# Redesigning a nanobody against a DUF4390 protein

The target is a DUF4390 domain-containing protein from a Spirochaetales bacterium, possibly just one domain of the full protein.

Target sequence: MLWPSYLNAVSKKSNLPRTLLYVFLLSLLFPLDLRPLETTYLPTAEPRTVQILACLTPGEVSRLQEALKDGYRSEISFTLRIYEARKTVFFGDTLLYEAQHTYTAWWDPVGREYLLATPSGEQFHHPFWEQFYSRYTHSPLFRLPALKGMRMYTTCQVVLKPQLFNPPLQILNSVGQSKSIASSWLRMDWAP

The binding site centres on an exposed strand with a loop beside it. The binder is a nanobody of 126 residues, numbered sequentially along its chain, as is the target.

Starting design: QVQLQESGGGLVQAGGSLRLSCAASERIDSIYLVGWFRQGPGKEREFAAAINLSSGRKYYADSVKGRFTISRDNDKNTVYLQMNSLKPDDTAVYYCAADTTDEDVMIRSYKLYDYWGQGTQVTVSS

Structure prediction before any mutation:
Amino acid sequence: MLWPSYLNAVSKKSNLPRTLLYVFLLSLLFPLDLRPLETTYLPTAEPRTVQILACLTPGEVSRLQEALKDGYRSEISFTLRIYEARKTVFFGDTLLYEAQHTYTAWWDPVGREYLLATPSGEQFHHPFWEQFYSRYTHSPLFRLPALKGMRMYTTCQVVLKPQLFNPPLQILNSVGQSKSIASSWLRMDWAP
Amino acid sequence: QVQLQESGGGLVQAGGSLRLSCAASERIDSIYLVGWFRQGPGKEREFAAAINLSSGRKYYADSVKGRFTISRDNDKNTVYLQMNSLKPDDTAVYYCAADTTDEDVMIRSYKLYDYWGQGTQVTVSS
């Protein structure tokens, strides 16, 4: 009897139970049904600074590590916004300030090291996973402007793009392309 | 110290176009954000557009989105504001402003920019 007919039928509906992982098909379709990427604020030593931590699940960590070793690039963006809360409910809050820090990461098989780059071109070299992962998941310090309002709050978000295809593989982007994973916006009332 | 100079203002009929320029007197290595603000009679300066020179990201106020385009010339230390389909309500003094504190920011509050040009008048006649 045809095993493929059961597997193909499940893949067509995608709504079916994930029990089909019992088959040899462990590699491709991990259920990503719930766990949003989470973020948190880290304590900092300097006044008027904020640091954001990306909290990856074990599954997200594994996918990141595999993607890098397979020659893909991964991007992580840390965004911080400052709003002035309105005095009435008829108007939306006013966005005063937004800052974003972005890392692009890849594995260099020749140098046998992980690399991180900023949009300005600064690069960081990490031969070992642990030091790379720490820098990748910890934002640079956000330096807050001098705040003047009495009703201000900060929000932050992390966005992860774990599989950006390099130019030779653009032909494969139509099917195997990973989507961005974004955390919820995390609010913190007026930061000093 | 960064000095900014606007140019390109003038009188134009409704539906017309103007291109404003903001030239920096110093090297732009330390300028991460350039914003355009406008101030109509009796009003506060309001945000029009901004470009982050590090990331290339562009931002527009809703009132100008689709009509205004911000751009940069890397070789000339200059940021441009192309203003199309101008309306009488666009009449204002236009200011450029710069921020040098962080490489990937967007700032909508005029109170948070440290460096300002002198302004250029744009008048849109009916």
């Amino acid at each position: 009897m045809l095993w493929p007919s059961y597997l193909n039928a499940v893949s067509k509906k995608s709504n079916l139970p994930r029990t089909l992982l019992y088959v040899f098909l462990l590699s491709l379709l991990f259920p990503l049904d719930l766990r949003p990427l989470e973020t948190t604020y880290l304590p900092t030593a300097e006044p008027r600074t904020v640091q954001i931590l990306a909290c990856l699940t074990p599954g997200e960590v594994s996918r990141l590590q595999e993607a890098l070793k397979d020659g893909y690039r991964s991007e992580i963006s840390f965004t911080l916004r400052i709003y002035e809360a309105r005095k009435t409910v008829f108007f939306g809050d006013t966005l005063l300030y937004e800052a974003q820090h972005t890392y692009t990461a890849w594995w260099d098989p020749v140098g046998r090291e992980y690399l991180l780059a900023t949009p300005s071109g600064e690069q960081f070299h990490h031969p070992f996973w642990e030091q790379f992962y720490s820098r990748y998941t910890h934002s640079p310090l956000f330096r807050l402007p001098a705040l003047k309002g009495m009703r201000m709050y900060t929000t932050c978000q992390v966005v992860l793009k774990p599989q950006l295809f390099n130019p030779p593989l653009q032909i494969l982007n139509s099917v195997g392309q990973s989507k961005s994973i974004a955390s919820s916006w995390l609010r913190m009332d007026w930061a000093p | 110290q960064v000095q900014l100079q606007e140019s390109g203002g003038g009188l134009v009929q409704a539906g017309g176009s103007l291109r404003l320029s903001c030239a920096a007197s110093e090297r732009i290595d330390s300028i991460y954000l350039v914003g355009w603000f406008r101030q109509g009679p009796g009003k506060e300066r309001e945000f029009a557009a901004a470009i982050n020179l590090s990331s290339g990201r562009k931002y527009y106020a809703d009132s100008v989105k689709g009509r205004f385009t911000i751009s940069r010339d890397n070789d000339k230390n200059t940021v441009y504001l192309q203003m199309n389909s101008l309306k009488p309500d666009d009449t204002a003094v236009y200011y450029c402003a710069a921020d040098t504190t962080d490489e990937d920011v967007m700032i909508r509050s005029y109170k948070l920019y440290d460096y300002w040009g002198q302004g250029t008048q744009v008048t849109v006649s009916s």

At the start, the nanobody's CDR3 loop lies along the target's Leu95 to Gln100, making backbone hydrogen bonds and reaching the nearby Pro145, while CDR2 adds polar contacts. All structures here are computed, and every effect on binding is a judgement from a predicted interface, with nothing measured. Each trial makes several replacements in the best design so far and is compared with it.

## Trial 1

The replacements are Lys58Thr + Asp102Glu + Ser109Ile. Lys58 in CDR2 and Asp102 in CDR3 have no lasting contact with the target, while Ser109 rests against the target's Leu96 and shares a backbone hydrogen bond with it.

This variant is expected to be a weaker binder and is dropped. It has no reliable predicted position on the target, so there are no new contacts to read, and any of the replacements could be responsible.

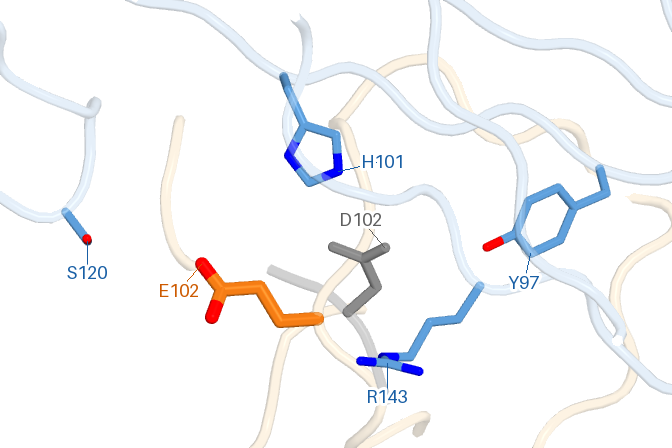
Asp102Glu on the earlier design's pose, with the old side chain gray, the new one orange, and target residues including Tyr97 and Arg143 blue. In every panel, a dashed line is a polar contact in that particular model; the text counts only contacts that most of the models share.

## Trial 2

Ser54Tyr + Ile107Val + Leu112Tyr touches both loops. In CDR2, Ser54 grazes the target's Pro119. In CDR3, Ile107 and Leu112 both lean on the target's Tyr97, and Leu112 also meets Pro145.

A weaker binder is expected, with an uncertain placement, so the starting design stays. Shortening one side chain and enlarging its neighbour may spoil the fit around the target's Tyr97.

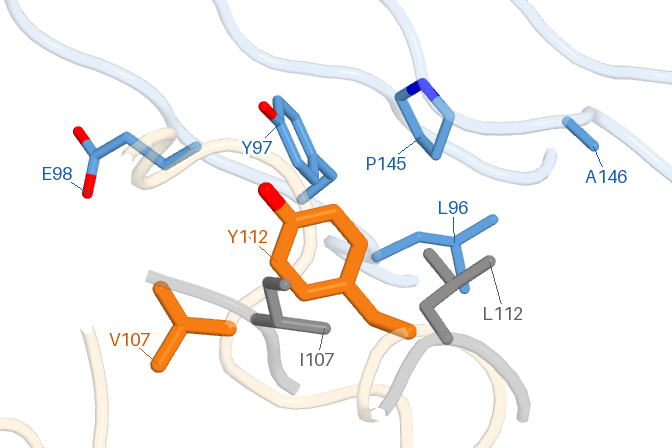
Leu112Tyr and Ile107Val on the earlier pose, near the target's Tyr97 and Pro145.

## Trial 3

Next comes Arg57Thr + Tyr59Lys + Arg108Leu. Arg57 in CDR2 forms a salt bridge with the target's Glu98 and a hydrogen bond to Gln100, while Tyr59 just brushes Glu98. Arg108 in CDR3 lies against the target's Leu95 and bonds to the backbone of Leu96.

The result is expected to be a stronger binder, and all three replacements carry forward. Leu108 keeps the backbone bond and nestles against both target leucines, a natural hydrophobic match. Yet Thr57 makes no lasting contact, Lys59 sits near the target's similarly charged Arg81, and the binder's Met106 stops packing against Glu98. Better packing might outweigh these costs, but no replacement can take the credit alone.

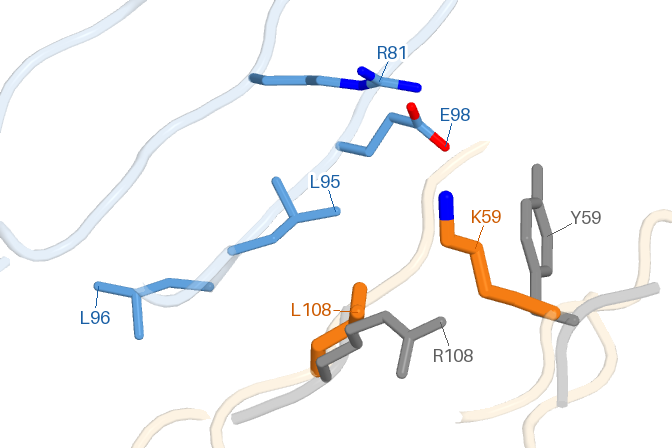
Arg108Leu and Tyr59Lys with the target's Arg81, Leu95, Leu96 and Glu98.

## Trial 4

Glu103Tyr + Met106Ser + Lys111Glu stays within CDR3. Glu103 lightly touches the target's Tyr97 and Arg143, Met106 bonds to the backbone of Glu98, and Lys111 skims Met150.

Expected to be a much weaker binder, the variant is discarded, and it cannot be placed with confidence. Serine can make the same backbone bond but may hold the loop less firmly in shape. The charge changes could matter too.

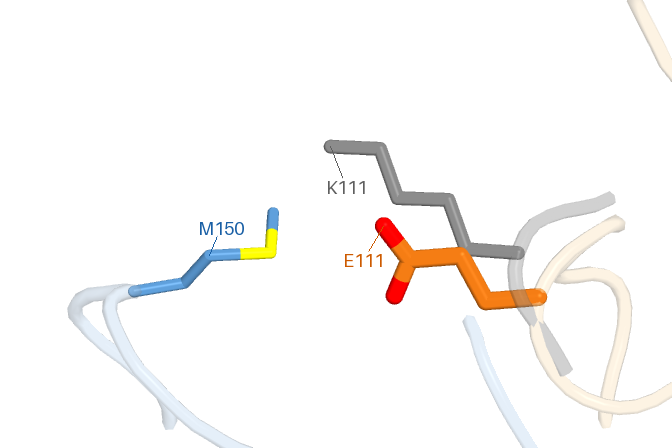
Lys111Glu on the earlier pose, beside the target's Met150.

## Trial 5

This trial pairs Glu103Gly + Ser109Ile. Glu103 has only glancing contact with the target's Tyr97 and Arg143, and Ser109 has its packing and backbone bond with Leu96.

The pair is expected to make a stronger binder and joins the best design so far. Gly103 has no lasting contact. Ile109 loses the backbone bond but spans the target's Leu96, Leu147 and Met150, a greasy patch that plausibly suits it better than small, polar serine. The binder's Val105 lets go of Ala99, and its Leu112 leaves Tyr97. Since Ser109Ile also appeared in trial 1, its effect seems to depend on the accompanying residues.

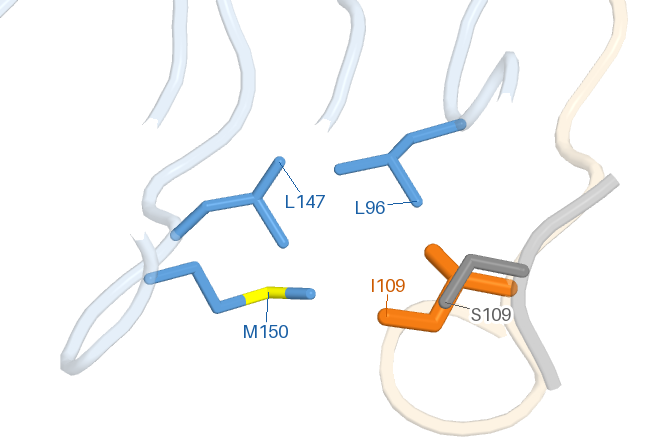
Ser109Ile among the target's Leu96, Leu147 and Met150.

## Trial 6

In Met106Leu + Leu108Arg, both positions pair with the target's strand. Met106 bonds to the backbone of Glu98, and Leu108 to that of Leu96 while packing against Leu95 and Leu96.

The prediction is a much weaker binder with no dependable placement, and neither replacement is kept. Both new residues could form the same backbone bonds, so side-chain shape or charge is the likelier cause.

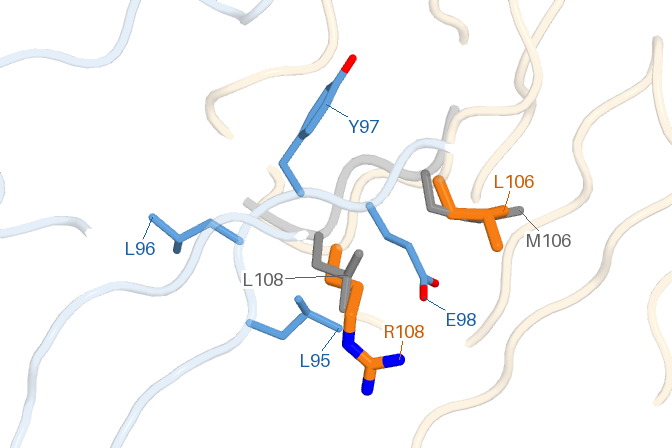
Leu108Arg and Met106Leu along the target's Leu95 to Glu98.

## Trial 7

Val105Thr + Leu112Lys makes two hydrophobic CDR3 residues polar. Val105 rests on the target's Tyr97, and Leu112 now sits against Pro145 and Leu147.

This design is expected to be a far weaker binder and is set aside, its position unresolved. Pressing a hydroxyl or a charge against nonpolar surface may cost hydration without supplying a bonding partner.

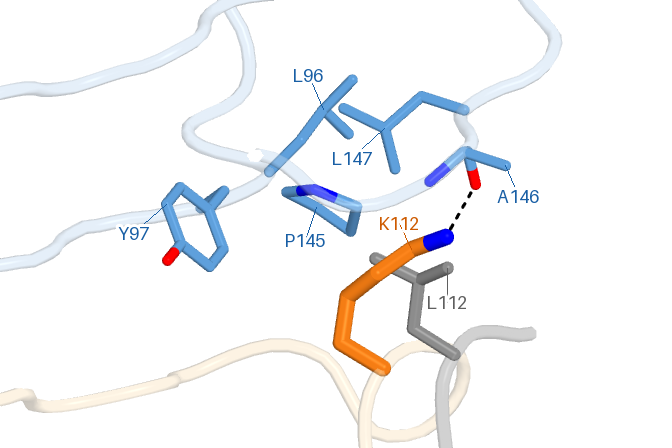
Leu112Lys near the target's Tyr97, Pro145 and Leu147.

## Trial 8

The combination here is Asp104Ser + Leu112Tyr. Asp104 lies against the target's Gln100 and bonds to its backbone, while Leu112 covers Pro145 and Leu147.

A far weaker binder is expected, with no trustworthy pose, so both are dropped. Tyrosine at 112 has now appeared in two unfavourable variants, hinting that its ring fits poorly, though it has never been tried alone.

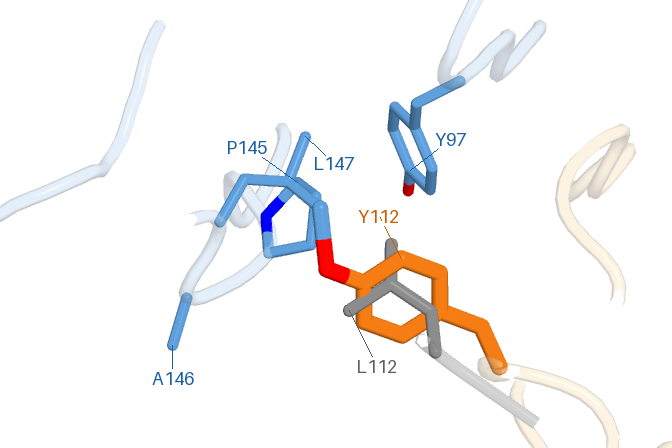
Leu112Tyr beside the target's Tyr97, Pro145 and Leu147.

## Trial 9

Lys59Tyr + Leu108Arg restores two starting residues. In the best design so far, Lys59 remains close to the target's Arg81 but also forms a salt bridge with Glu98. Leu108 sits on the target's Leu95 and Leu96.

The reversal is expected to give a much weaker binder and is not adopted. Its placement is unclear. With Arg57 already gone, removing Lys59 may leave the target's Glu98 without a positive partner.

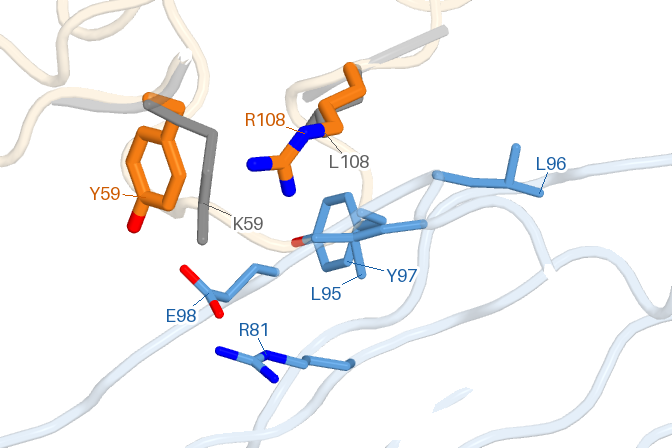
Leu108Arg and Lys59Tyr on the earlier pose, with the target's Arg81, Leu95, Leu96 and Glu98.

## Trial 10

Asp104Asn + Leu108Val makes modest changes at both ends of the paired stretch. Asp104 packs against and bonds to the target's Gln100, and Leu108 does likewise with Leu96, also touching Leu95.

The variant is expected to be a much weaker binder, finds no convincing position, and is discarded. Asparagine keeps aspartate's shape but removes its charge, while valine shortens the reach toward the target's leucines. Either could matter.

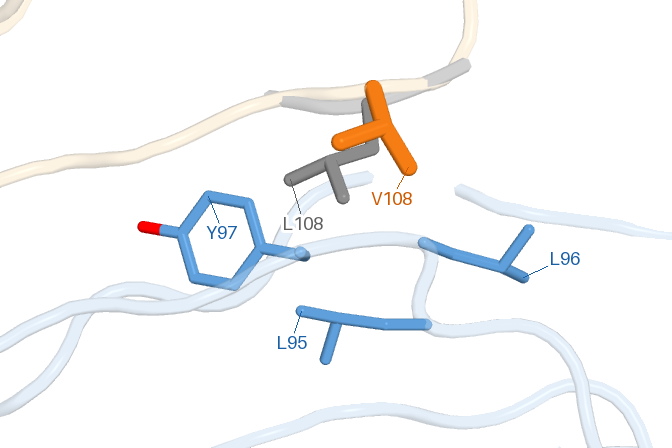
Leu108Val beside the target's Leu95, Leu96 and Tyr97.

## Trial 11

Asp104Phe + Ile107Ala + Leu108Arg alters three CDR3 contacts: Asp104 with the target's Gln100, Ile107 with Tyr97, and Leu108 with Leu95 and Leu96.

Here a far weaker binder is expected, and the variant is dropped. The nanobody shifts, so Phe104 lies against the target's Leu95, Tyr97 and Glu98, taking over the Glu98 backbone bond from Met106. Ala107 and Arg108 have no lasting contacts, and Lys59 leaves both Glu98 and Arg81. The binder's Met106 and Leu112 now reach the target's Leu96, and Lys111 reaches Met150. These gains apparently cannot make up for the original strand alignment.

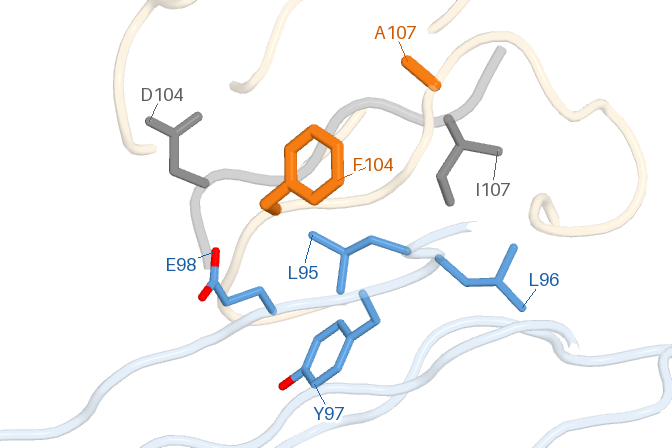
Asp104Phe and Ile107Ala near the target's Leu95 to Glu98, with the old binder laid onto the new pose.

## Trial 12

With Asp104Tyr + Leu108Ile, a ring replaces the aspartate facing the target's Gln100, and an isomer replaces the leucine lying on Leu95 and Leu96.

This too is expected to be a much weaker binder, without a settled pose, and is left behind. Every variant lacking Asp104 has fared poorly, which suggests that it matters, although each carried other replacements.

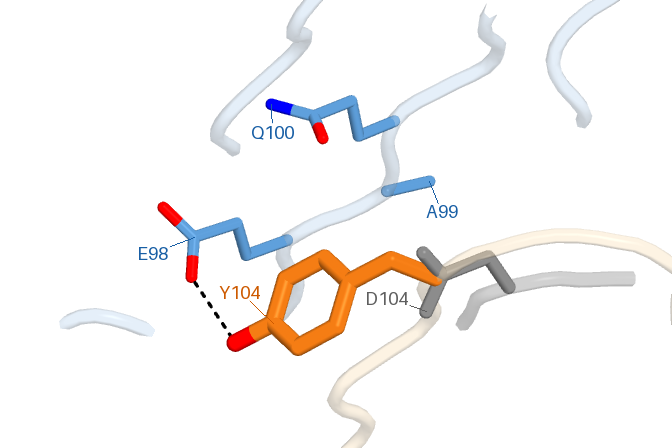
Asp104Tyr near the target's Glu98, Ala99 and Gln100.

## Trial 13

Met106Glu + Leu108Ile changes the residues bonded to the backbone of the target's Glu98 and Leu96, respectively. Leu108 also packs against Leu95 and Leu96.

The expectation is a far weaker binder, so neither is retained. No reliable placement emerges. Glu106 would bring negative charge near the target's Glu98, a plausible repulsion, but Ile108 may share the blame.

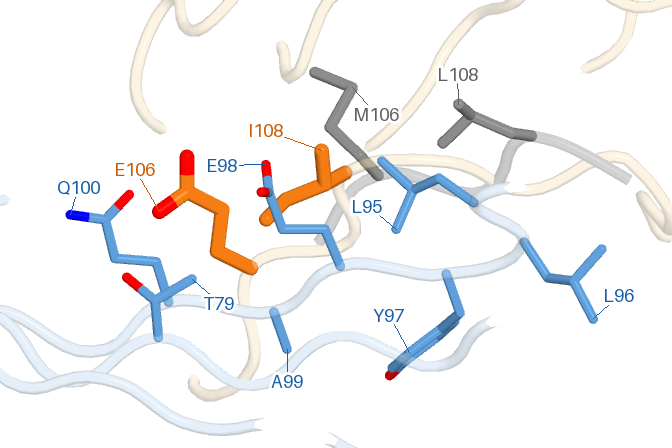
Leu108Ile and Met106Glu on the earlier pose, along the target's Leu95 to Gln100.

## Trial 14

Ile31Lys + Leu108Arg combines a CDR1 position that has no lasting target contact with the leucine lying against the target's Leu95 and Leu96.

This variant is expected to be about as strong a binder as the best design so far, which stays. Lys31 makes no lasting contact either. Arg108 keeps the packing on both target leucines and the Leu96 backbone bond, probably using the nonpolar stem of its side chain. Unless Lys31 masks a cost, arginine is tolerated here. That turns suspicion toward its companions in trials 6, 9 and 11, and cautions against crediting Leu108 for trial 3.

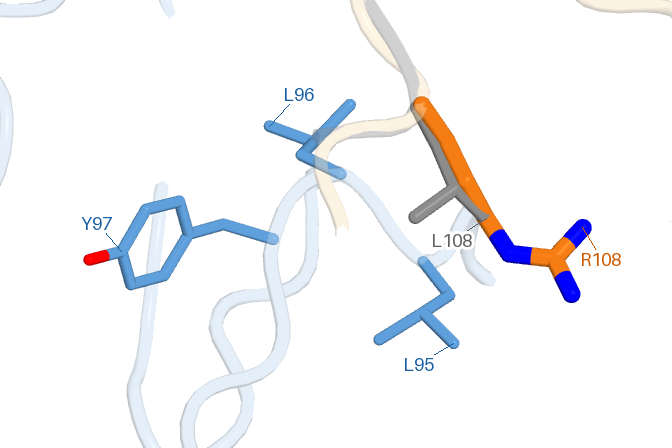
Leu108Arg against the target's Leu95, Leu96 and Tyr97.

## Trial 15

Leu108Pro + Ile109Leu changes neighbours in CDR3. Leu108 packs against the target's Leu95 and Leu96 and bonds to the latter's backbone, while Ile109 touches Leu96, Leu147 and Met150.

A much weaker binder is expected, its position is uncertain, and the pair is dropped. Proline lacks a backbone NH and restricts the chain's shape, so it probably disrupts strand pairing. Leu109 cannot be judged separately.

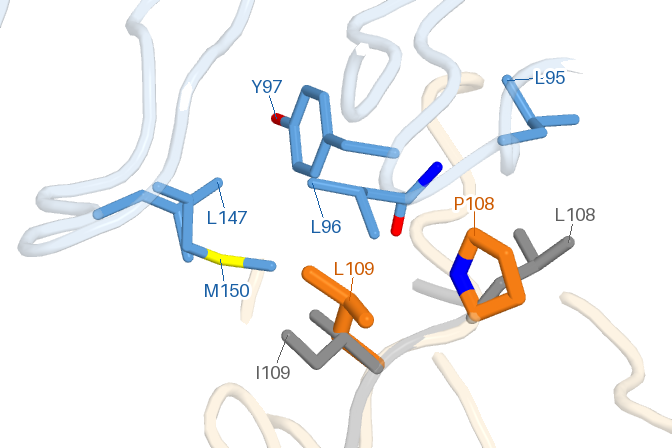
Leu108Pro and Ile109Leu on the earlier pose, near the target's Leu95, Leu96, Leu147 and Met150.

## Trial 16

The replacements Thr100Val + Met106Val both lie in CDR3. The binder's Thr100 has no lasting target contact, and Met106 bonds to the backbone of the target's Glu98.

Together they are expected to give a stronger binder, and both carry forward. Val100 still makes no lasting contact, Val106 keeps the backbone bond, and the binder's Val105 regains the target's Ala99. Valine branches close to the backbone and favours strand geometry more than serine, leucine or glutamate, so it may steady this stretch. Val100 could equally help shape the loop.

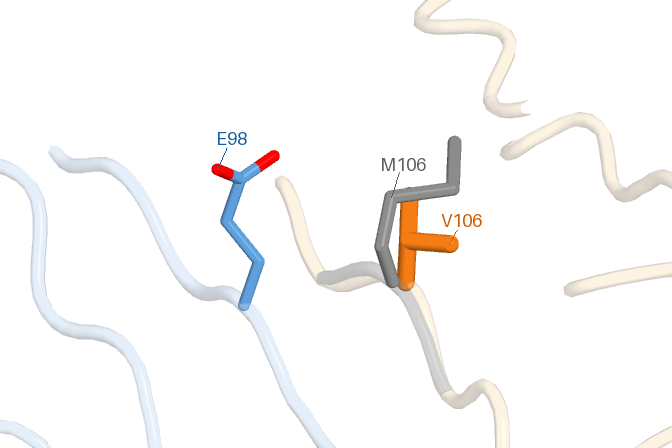
Met106Val beside the target's Glu98.

## Trial 17

In Asp102Glu + Asp104Phe + Leu108Arg, Asp102 has no lasting target contact, Asp104 packs against and bonds to the target's Gln100, and Leu108 holds Leu95 and Leu96.

The variant is expected to be a far weaker binder and is not kept. It cannot be placed reliably. Since Arg108 can be tolerated, losing Asp104 is the leading suspect, though Glu102 also appeared in the unfavourable trial 1.

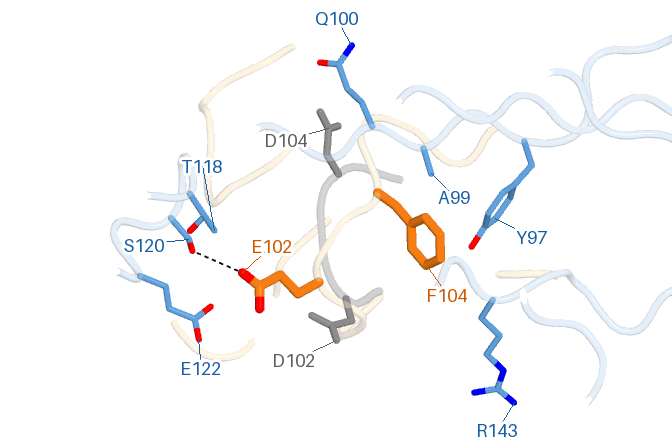
Asp104Phe and Asp102Glu near the target's Tyr97, Gln100 and Arg143.

## The resulting design

The overall best comes from trial 16 and carries Arg57Thr + Tyr59Lys + Thr100Val + Glu103Gly + Met106Val + Arg108Leu + Ser109Ile. It is expected to be a far stronger binder than the start, although confidence in its predicted interface is only moderate.

Final design: QVQLQESGGGLVQAGGSLRLSCAASERIDSIYLVGWFRQGPGKEREFAAAINLSSGTKKYADSVKGRFTISRDNDKNTVYLQMNSLKPDDTAVYYCAADVTDGDVVILIYKLYDYWGQGTQVTVSS

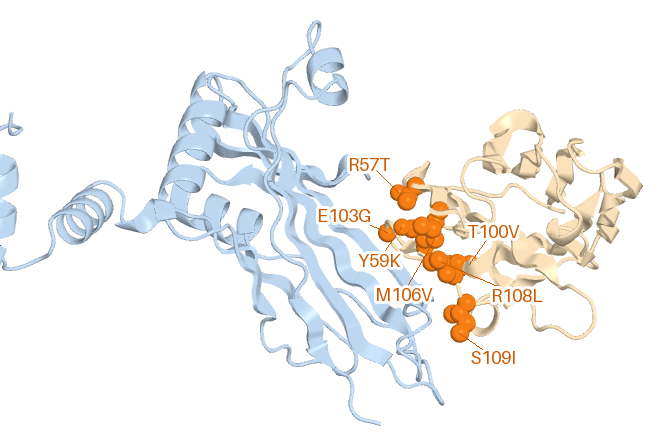
The final complex, with the target pale blue, the binder pale orange, and side chains that differ from the start as orange spheres.

## What this target wants

The predictions favour a CDR3 that pairs with the target's exposed strand, with backbone bonds from binder positions 104, 106 and 108 to the target's Gln100, Glu98 and Leu96. They favour aspartate at 104, valine at 106, and leucine at 108, where arginine's long stem also seems to serve.

Hydrophobic side chains fill out the interface. The binder's Val105 and Ile107 cover the target's Tyr97, Ile109 spans Leu96, Leu147 and Met150, and Leu112 meets Pro145 and Leu147. From CDR2, Lys59 offers the target's Glu98 a positive partner despite the nearby Arg81.

The predictions argue against replacing Asp104, putting proline in the paired stretch, placing an acid at 106, or making 105 and 112 polar. Trimming 107 or enlarging 112 also looks risky. Because every trial combines replacements, these preferences remain inferences about individual positions.